The starting design is a 68-residue minibinder that rests its second helix, its third helix and the loop between them against erythroid membrane-associated protein-like from Chinchilla lanigera. All structures and outcomes here are computed predictions, and real binding may differ.

Target sequence: MEELERITKELEYRKRFIKQCLKAARGFAEDIVLDEDTAHPQLLVSEGGKHVECLSEERAVPESPGRFTFLRAVLGRNSFSSGSHYWEVDVGGSERWAVGLCSESVDRKTYFVNIHPGNGFWSINRTSHNYRALYLHCHNFSVVAPPSVVGIYLQYEQGLISFYDVKQLTVLHTFTGKFSGPLRPCFLTGFCTPGHYPGLFIRPVPPPQALVLPRAT

Starting binder sequence: MKKYTIKELIEILKDEFKELAKKFGVSYEQILDDLLWIFGHGSPGPNEMYADEVLKDFTKVLKQWYNN

Modelled complex:
């Protein structure tokens, strides 16, 4: 009884700490809009650039220099070369997805491009069996429950990309590295199980509520 | 050489994928999940690939992924 109560209080304290971290990160909220000209032909971008889903067949799409032709990926129009940036993705409509960032310079066209930091990707994914941070070597991580909303926080100068479970108030993973050149939000989504709401949604992130200072005098 | 979809490759290379599962000490279902991610990115989609290239590239990625 007392031991369980101590463990419960510690977990509540950790959640409060992450909640404060998320509040601070939300001060750097970005209006992410998907760039359809980068989308693989199987991906359908909709809702004014806020939704992407994977179709069973390729769409007839215009050729574009920036369009992915192997990776089932789409990028945000946003490009970051400095500063701190935060956005949230509703992943609850997909059982197979990846979210993160990639270098502007990543290969869009060549058959078989692996996703890891050495190739300019910093992403986490979900598959049927695993949650992984996508490195050259296998890096599984555990979750307390399947994430429904993932928060992504880039701190460019610090070389950090952090991934949060917004609802569970946990850190999923943090990449460390040295970035050079522009980074863009990156999204991959796979087949949707029947009965699920398909795809990935970029959530609006309200800014932290401003505090009104009490009258000092 | 003929190209195949991921769904077709699962049948064509079934024995080879079972041998990879044994080699890396994972279930056959895990190998299929890895295949779908590496070449389909979560989608079995209509993209067609050469069987020998997929087997070669998949084996290389699995060695990097599961061997230290």
């Amino acid at each position: 009884m007392e031991e369980l109560e101590r463990i419960t209080k510690e977990l509540e304290y950790r959640k409060r700490f992450i909640k404060q971290c998320l509040k601070a990160a939300r001060g750097f909220a970005e209006d992410i809009v998907l760039d359809e000209d980068t989308a693989h032909p199987q991906l359908l971008v909709s809702e004014g650039g806020k939704h992407v889903e994977c179709l069973s067949e390729e769409r007839a799409v215009p050729e574009s220099p920036g369009r992915f032709t192997f990776l089932r990926a789409v990028l945000g129009r946003n490009s970051f070369s400095s500063g701190s940036h935060y956005w949230e993705v509703d992943v609850g409509g997909s059982e197979r997805w990846a979210v993160g960032l990639c270098s502007e310079s990543v290969d869009r066209k060549t058959y078989f491009v692996n996703i890891h930091p050495g190739n300019g990707f910093w992403s986490i994914n979900r598959t049927s069996h695993n949650y992984r941070a996508l490195y050259l070597h296998c890096h599984n991580f555990s979750v307390v429950a399947p994430p429904s909303v993932v928060g992504i926080y880039l701190q460019y100068e610090q070389g950090l990309i952090s991934f949060y479970d917004v609802k569970q108030l946990t850190v999923l993973h943090t990449f460390t590295g040295k970035f050079s050149g522009p980074l863009r939000p990156c999204f991959l989504t796979g087949f949707c199980t029947p009965g699920h709401y398909p795809g990935l949604f970029i959530r609006p992130v309200p800014p932290p509520q401003a505090l009104v200072l009490p009258r000092a005098t | 050489m003929k190209k195949y979809t991921i769904k077709e490759l699962i049948e064509i290379l079934k024995d080879e994928f079972k041998e990879l599962a044994k080699k890396f000490g994972v279930s056959y279902e895990q190998i299929l999940d890895d295949l779908l991610w590496i070449f389909g990115h979560g989608s079995p989609g209509p993209n067609e690939m050469y069987a020998d290239e997929v087997l070669k590239d998949f084996t290389k990625v699995l060695k990097q992924w599961y061997n230290n």

On the binder's helix 2, Trp37 lies across target Trp97, Ala98, Asn125, Thr127 and Leu188, while Asp33 hydrogen-bonds to the target's Thr127–His129 loop and Asp34 forms a salt bridge with target Arg132. The binder's connecting loop sets His41 against target Phe70, Leu71, Arg72 and Leu188. Helix 3 covers target Phe112 and the target's Leu136–Cys138 stretch. Each design is compared with the template, the best design so far, which is initially this one.

## Design 1: p.Phe39Leu

Carrying p.Phe39Leu, the binder is predicted to bind less well than the template. Leucine at this helix 2 position keeps the contact with target Phe112 and the backbone hydrogen bond to target Arg72, and also reaches target Phe70. Binder His41 loses Phe70, however, and leucine may be a poorer partner for Phe112 than an aromatic ring.

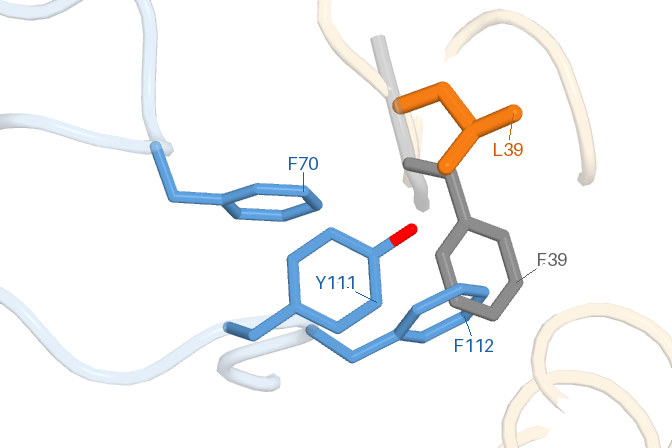
The p.Phe39Leu site, with the old side chain in gray, the new one in orange and target Phe70, Tyr111 and Phe112 in blue. The close-ups each come from a single predicted structure, whose polar contacts are dashed; the text goes by what most predictions agree on, which may be fewer bonds.

## Design 2: p.Gln30Glu

As a variant of the template, p.Gln30Glu is a weaker predicted binder. Glutamate on helix 2 retains glutamine's hydrogen bond to target Asn130 and adds a salt bridge with target Arg132. Binder Phe39 and His41 lose contacts with target Arg72, which may outweigh the new charge pair.

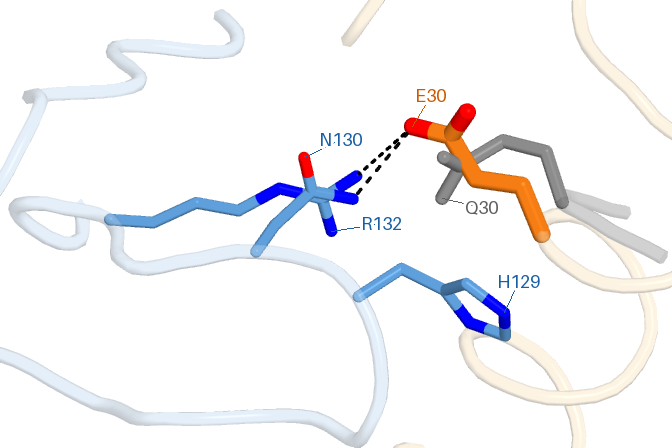
The p.Gln30Glu site with target His129, Asn130 and Arg132.

## Design 3: p.Asp33Lys

The computed effect of p.Asp33Lys on binding is severely detrimental. The binder's aspartate hydrogen-bonds to target Thr127 and the backbone of target Ser128 and His129. With lysine, the binder cannot be placed reliably. A long, positive side chain probably cannot substitute for a short hydrogen-bond acceptor against this loop.

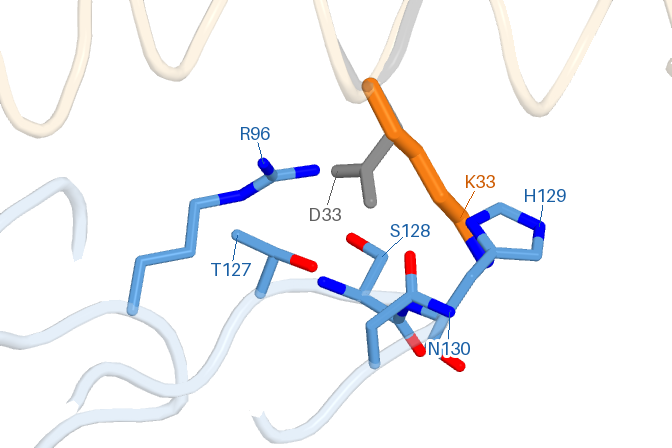
The p.Asp33Lys variant laid onto the template's pose, near target Arg96 and Thr127 through Asn130.

## Design 4: p.Gln64Arg

Against the target, the p.Gln64Arg variant is expected to perform far worse than the template. Glutamine on helix 3 leans on target Leu136 while its backbone hydrogen-bonds to target His137. The variant has no dependable binding arrangement, so a poor fit of arginine's length or charge is only a possible explanation.

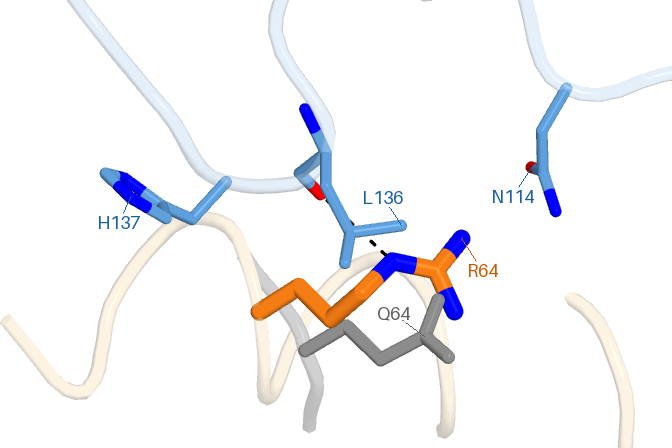
The p.Gln64Arg site with target Asn114, Leu136 and His137.

## Design 5: p.Gly40Ala

With p.Gly40Ala, the binder's predicted binding is impaired relative to the template. Glycine and alanine alike only graze target Arg72, and the contacts do not explain the loss. The end of helix 2 may need a backbone turn that glycine adopts more easily.

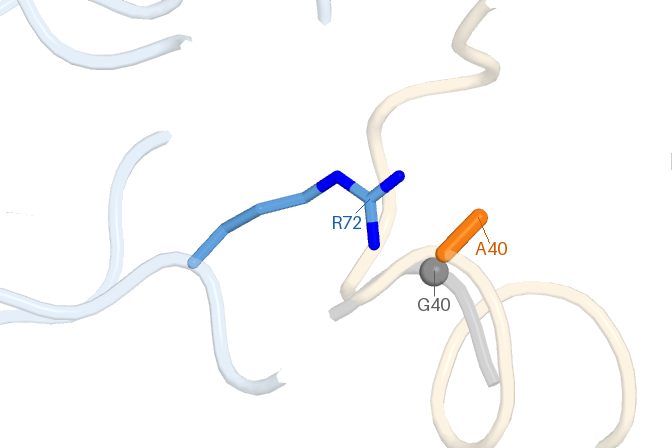
The p.Gly40Ala site with target Arg72.

## Design 6: p.His41Trp

The p.His41Trp variant is modelled as a weaker binder than the template. Tryptophan in the binder's loop keeps histidine's contacts with target Arg72 and Leu188 but gives up target Phe70 and Leu71. The backbone bond from binder Phe39 to Arg72 also disappears, suggesting that the larger ring fits this site less well.

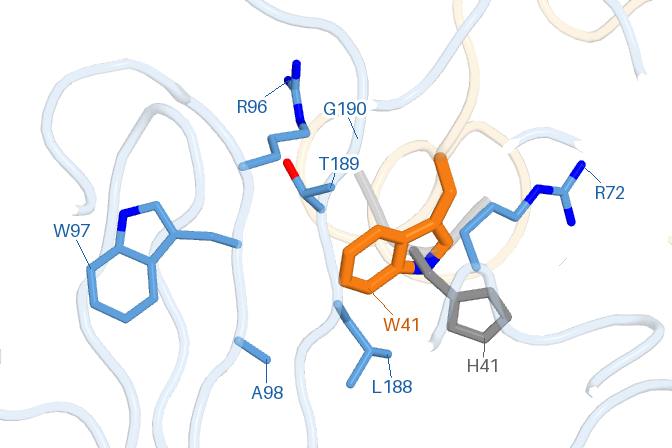
The p.His41Trp site with target residues including Arg72, Trp97 and Leu188.

## Design 7: p.Met49Lys

The predicted effect of p.Met49Lys on binding is detrimental. Lysine at this loop position still lies against target Tyr111, as methionine does, while binder Leu36 parts from target Arg96. Putting a charge into a largely nonpolar contact may account for the cost.

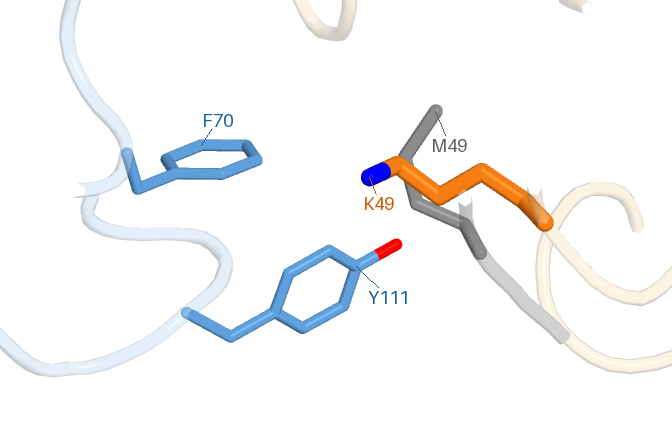
The p.Met49Lys site with target Phe70 and Tyr111.

## Design 8: p.Pro44Lys

Against the target, p.Pro44Lys is predicted to perform worse than the template. Proline only brushes target Phe191, and lysine only brushes target Glu57. Some contacts form elsewhere, but binder Phe39 loses its bond to target Arg72 and binder His41 leaves target Leu71. Proline's rigidity may matter for holding the binder's loop in shape.

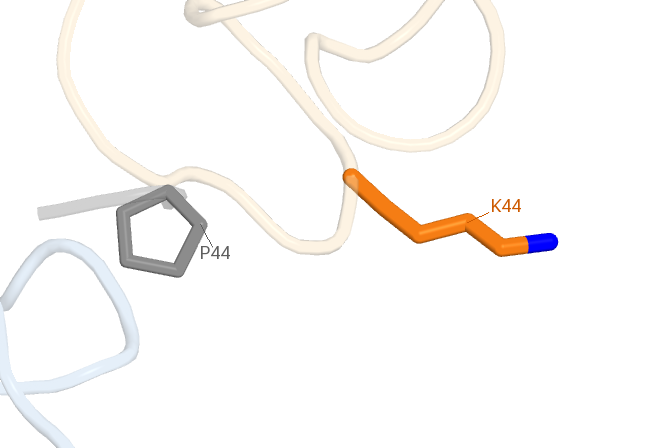
The p.Pro44Lys site, with the old binder laid onto the new pose and no target residue close enough to draw.

## Design 9: p.Met49Ala

Carrying p.Met49Ala, the binder is expected to bind less well than the template. Methionine's contact with target Tyr111 is lost, and alanine finds no lasting partner. Binder Phe39 also loses its bond to target Arg72. Together with the lysine result, this suggests that the position needs both reach and nonpolar character.

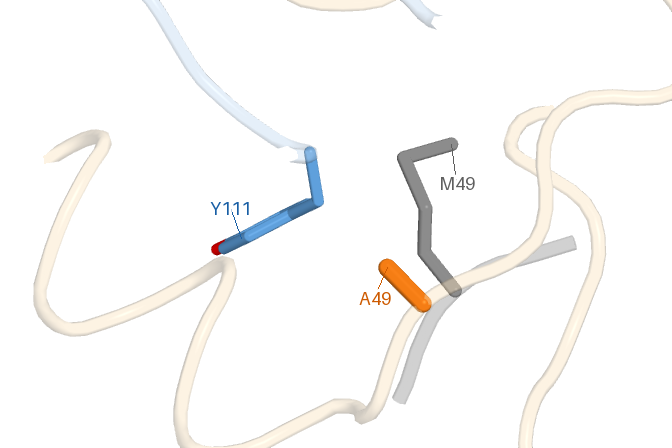
The p.Met49Ala site with target Tyr111.

## Design 10: p.Gly42Gln

As a variant of the template, p.Gly42Gln is computed to be a weaker binder. The loop glycine forms a backbone-to-backbone hydrogen bond with target Phe191. Glutamine instead meets target Leu71 and bonds to the backbone of target Val113, while binder His41 loses target Phe70 and Arg72. The new contacts apparently do not repay the lost ones.

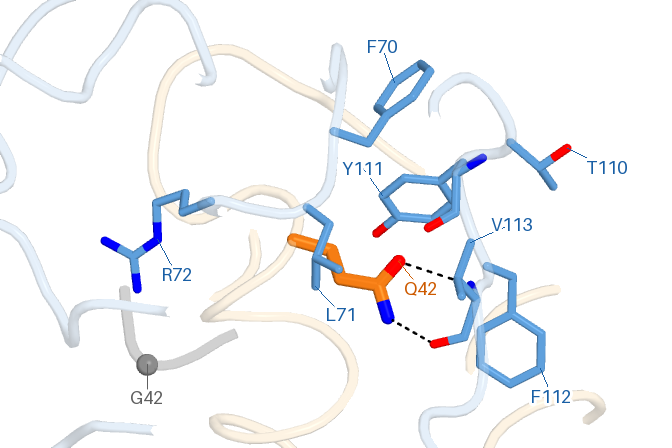
The p.Gly42Gln site, with the old binder laid onto the new pose, near target Phe70 through Arg72 and Thr110 through Val113.

## Design 11: p.His41Val

The modelled effect of p.His41Val on binding is unfavorable. Like tryptophan, valine keeps target Arg72 and Leu188, misses target Phe70 and Leu71, and costs binder Phe39 its backbone bond. Similar losses with a larger and a smaller residue suggest that histidine's particular shape and polarity suit the site.

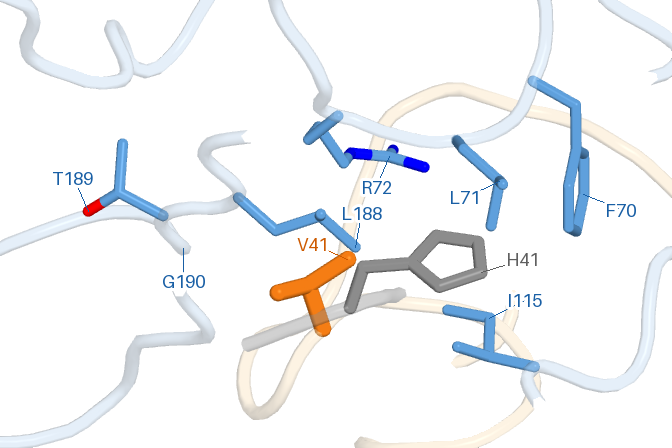
The p.His41Val site with target residues including Phe70, Leu71, Arg72 and Leu188.

## Design 12: p.Asp57Trp

Against the target, the p.Asp57Trp variant is predicted to perform better than the template. Aspartate on helix 3 touches target Phe112, whereas tryptophan covers target Val113 as well. A broad aromatic ring plausibly suits this nonpolar patch better than a carboxylate. Nearby, binder Met49 gains contact with Phe112 as binder Ile38 and Val61 lose it, and Val61 now meets target Asn114. This design becomes the template.

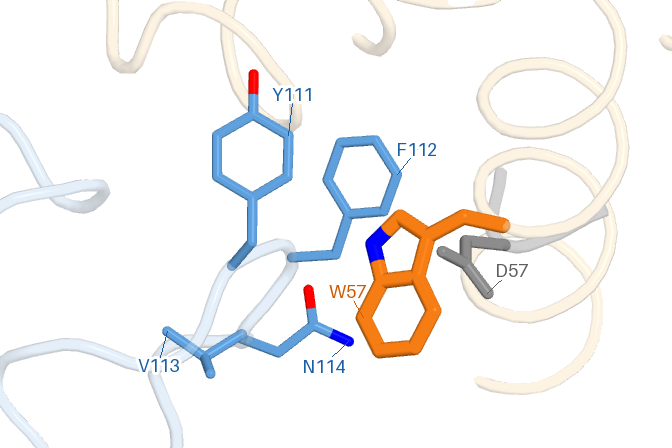
The p.Asp57Trp site with target Tyr111, Phe112, Val113 and Asn114.

## Design 13: p.Ser43Asn

Carrying p.Ser43Asn, the binder improves on the template in predicted binding. In the template, the loop serine rests against target Gly190. Asparagine contacts target Cys54 and Phe191 and hydrogen-bonds to the backbone of target Leu55, probably because its amide reaches farther than serine's hydroxyl. The substitution joins p.Asp57Trp in the template.

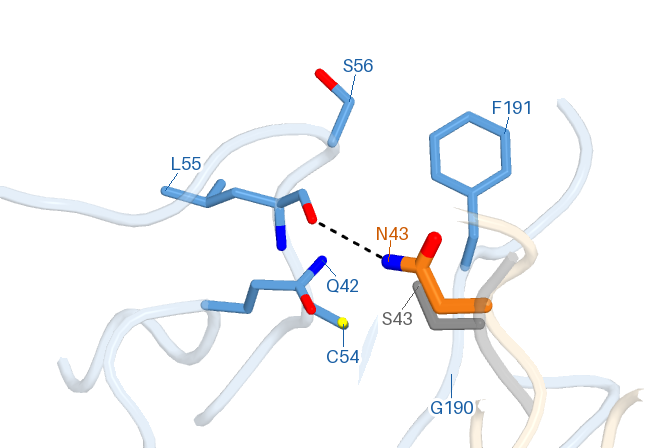
The p.Ser43Asn site with target residues including Cys54, Leu55, Gly190 and Phe191.

## Design 14: p.Asn47Ile

As a variant of the template, p.Asn47Ile is predicted to be about as effective a binder. The loop asparagine's hydrogen bonds to target Arg72 and Tyr111 give way to isoleucine packing against Arg72, and binder Trp57 loses target Val113. The new packing may roughly offset these losses. The template keeps asparagine.

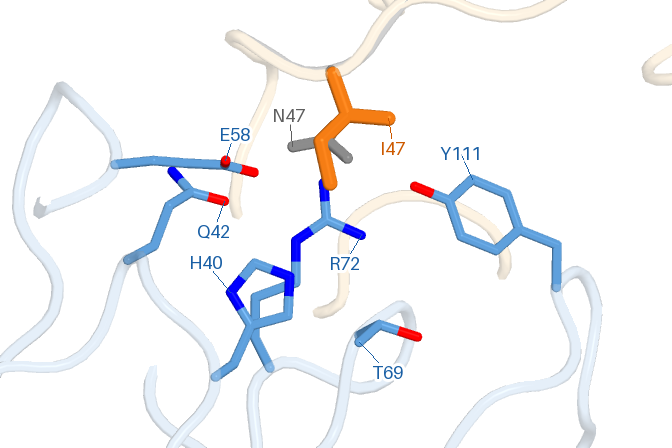
The p.Asn47Ile site with target residues including Gln42, Arg72 and Tyr111.

## Design 15: p.Met49Leu

The expected effect of p.Met49Leu on binding is severely detrimental. Methionine in this template lies against target Phe112, which leucine scarcely reaches, and binder Phe39 loses its bond to target Arg72. Leucine is nonpolar but shorter and branched, so methionine's flexible reach seems to matter as well as its chemistry.

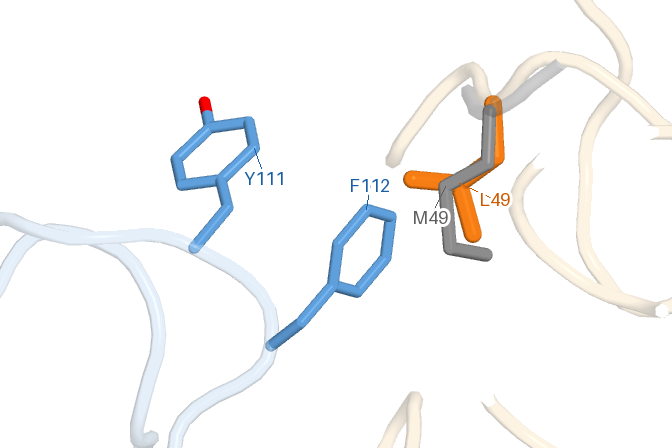
The p.Met49Leu site with target Tyr111 and Phe112.

## Design 16: p.Asp33Thr

Against the target, p.Asp33Thr is computed to perform far worse than the template. Threonine touches target Thr127 but makes none of aspartate's hydrogen bonds to the target's Thr127–His129 loop, and the binder shifts position. As with lysine, the likely cause is the loss of a carboxylate that anchors helix 2.

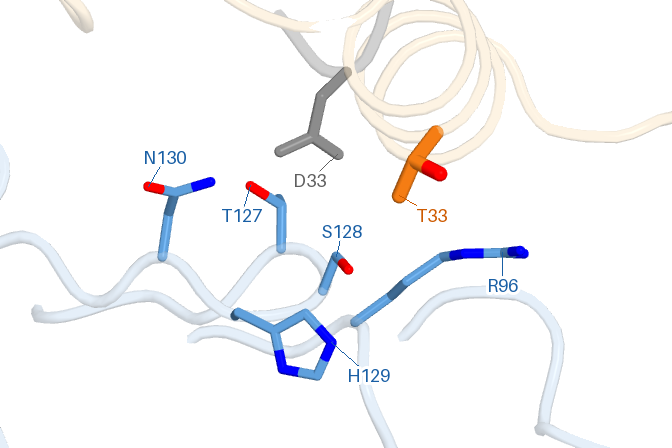
The p.Asp33Thr site with target Arg96 and Thr127 through Asn130.

## Design 17: p.Gly45Gln

With p.Gly45Gln, the binder's predicted binding is greatly impaired relative to the template. The loop glycine's backbone hydrogen-bonds to target Gln42, whereas glutamine holds no consistent contact. The binder moves, and its Asp33 and Phe39 lose their bonds to the target's His129 backbone and Arg72, respectively. Glycine may permit a loop conformation that glutamine disfavors.

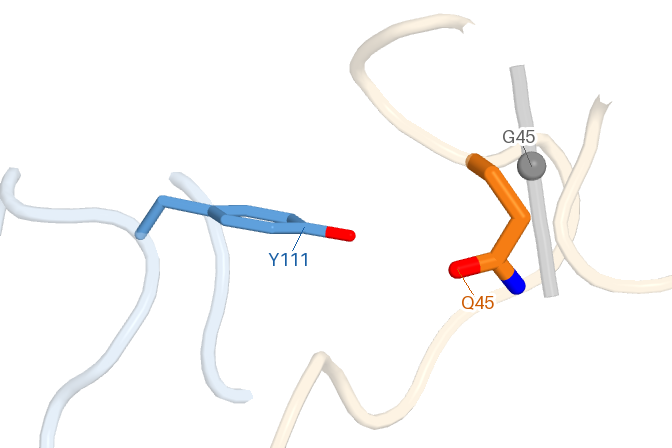
The p.Gly45Gln site, with the old binder laid onto the new pose, near target Tyr111.

## The final design

The best design overall is design 13, which carries p.Ser43Asn and p.Asp57Trp. It is predicted to bind far better than the starting design, and its interface is modelled with confidence.

Final binder sequence: MKKYTIKELIEILKDEFKELAKKFGVSYEQILDDLLWIFGHGNPGPNEMYADEVLKWFTKVLKQWYNN

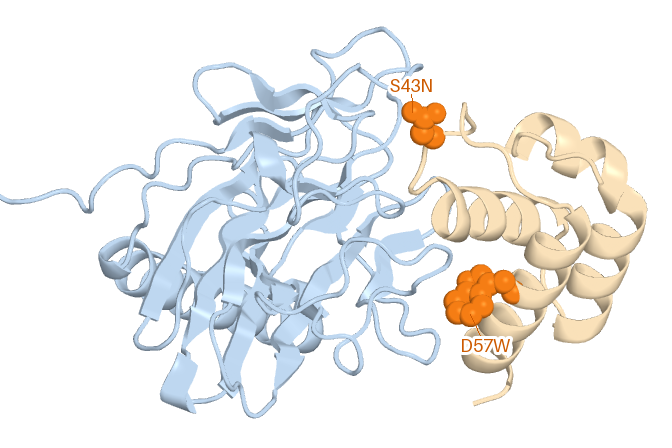
The whole final complex, with the target in pale blue, the binder in pale orange and the p.Ser43Asn and p.Asp57Trp side chains as orange spheres.

## What the target wants

The predictions favor a large aromatic side chain at binder position 57, over target Phe112 and Val113, and an asparagine amide at position 43, reaching the backbone of target Leu55. They also favor keeping the binder's short, acidic Asp33 at the target's Thr127–His129 loop, its aromatic Phe39 and flexible, nonpolar Met49 beside target Phe112, its His41 against target Phe70 through Arg72, and its neutral Gln64 at target Leu136. Binder Asp34, Trp37, Trp65 and Tyr66 also form part of the modelled interface, though no substitution tests them. Binder position 47 accepts either asparagine or isoleucine.

The predictions argue against replacing binder Gly40, Gly42, Pro44 or Gly45, which probably shape the connecting loop, and against positive charge at binder positions 33, 49 and 64. Loss of the bond between the backbone of binder Phe39 and target Arg72 accompanies many of the weaker predicted binders, so even a new salt bridge is best avoided when it comes at that price.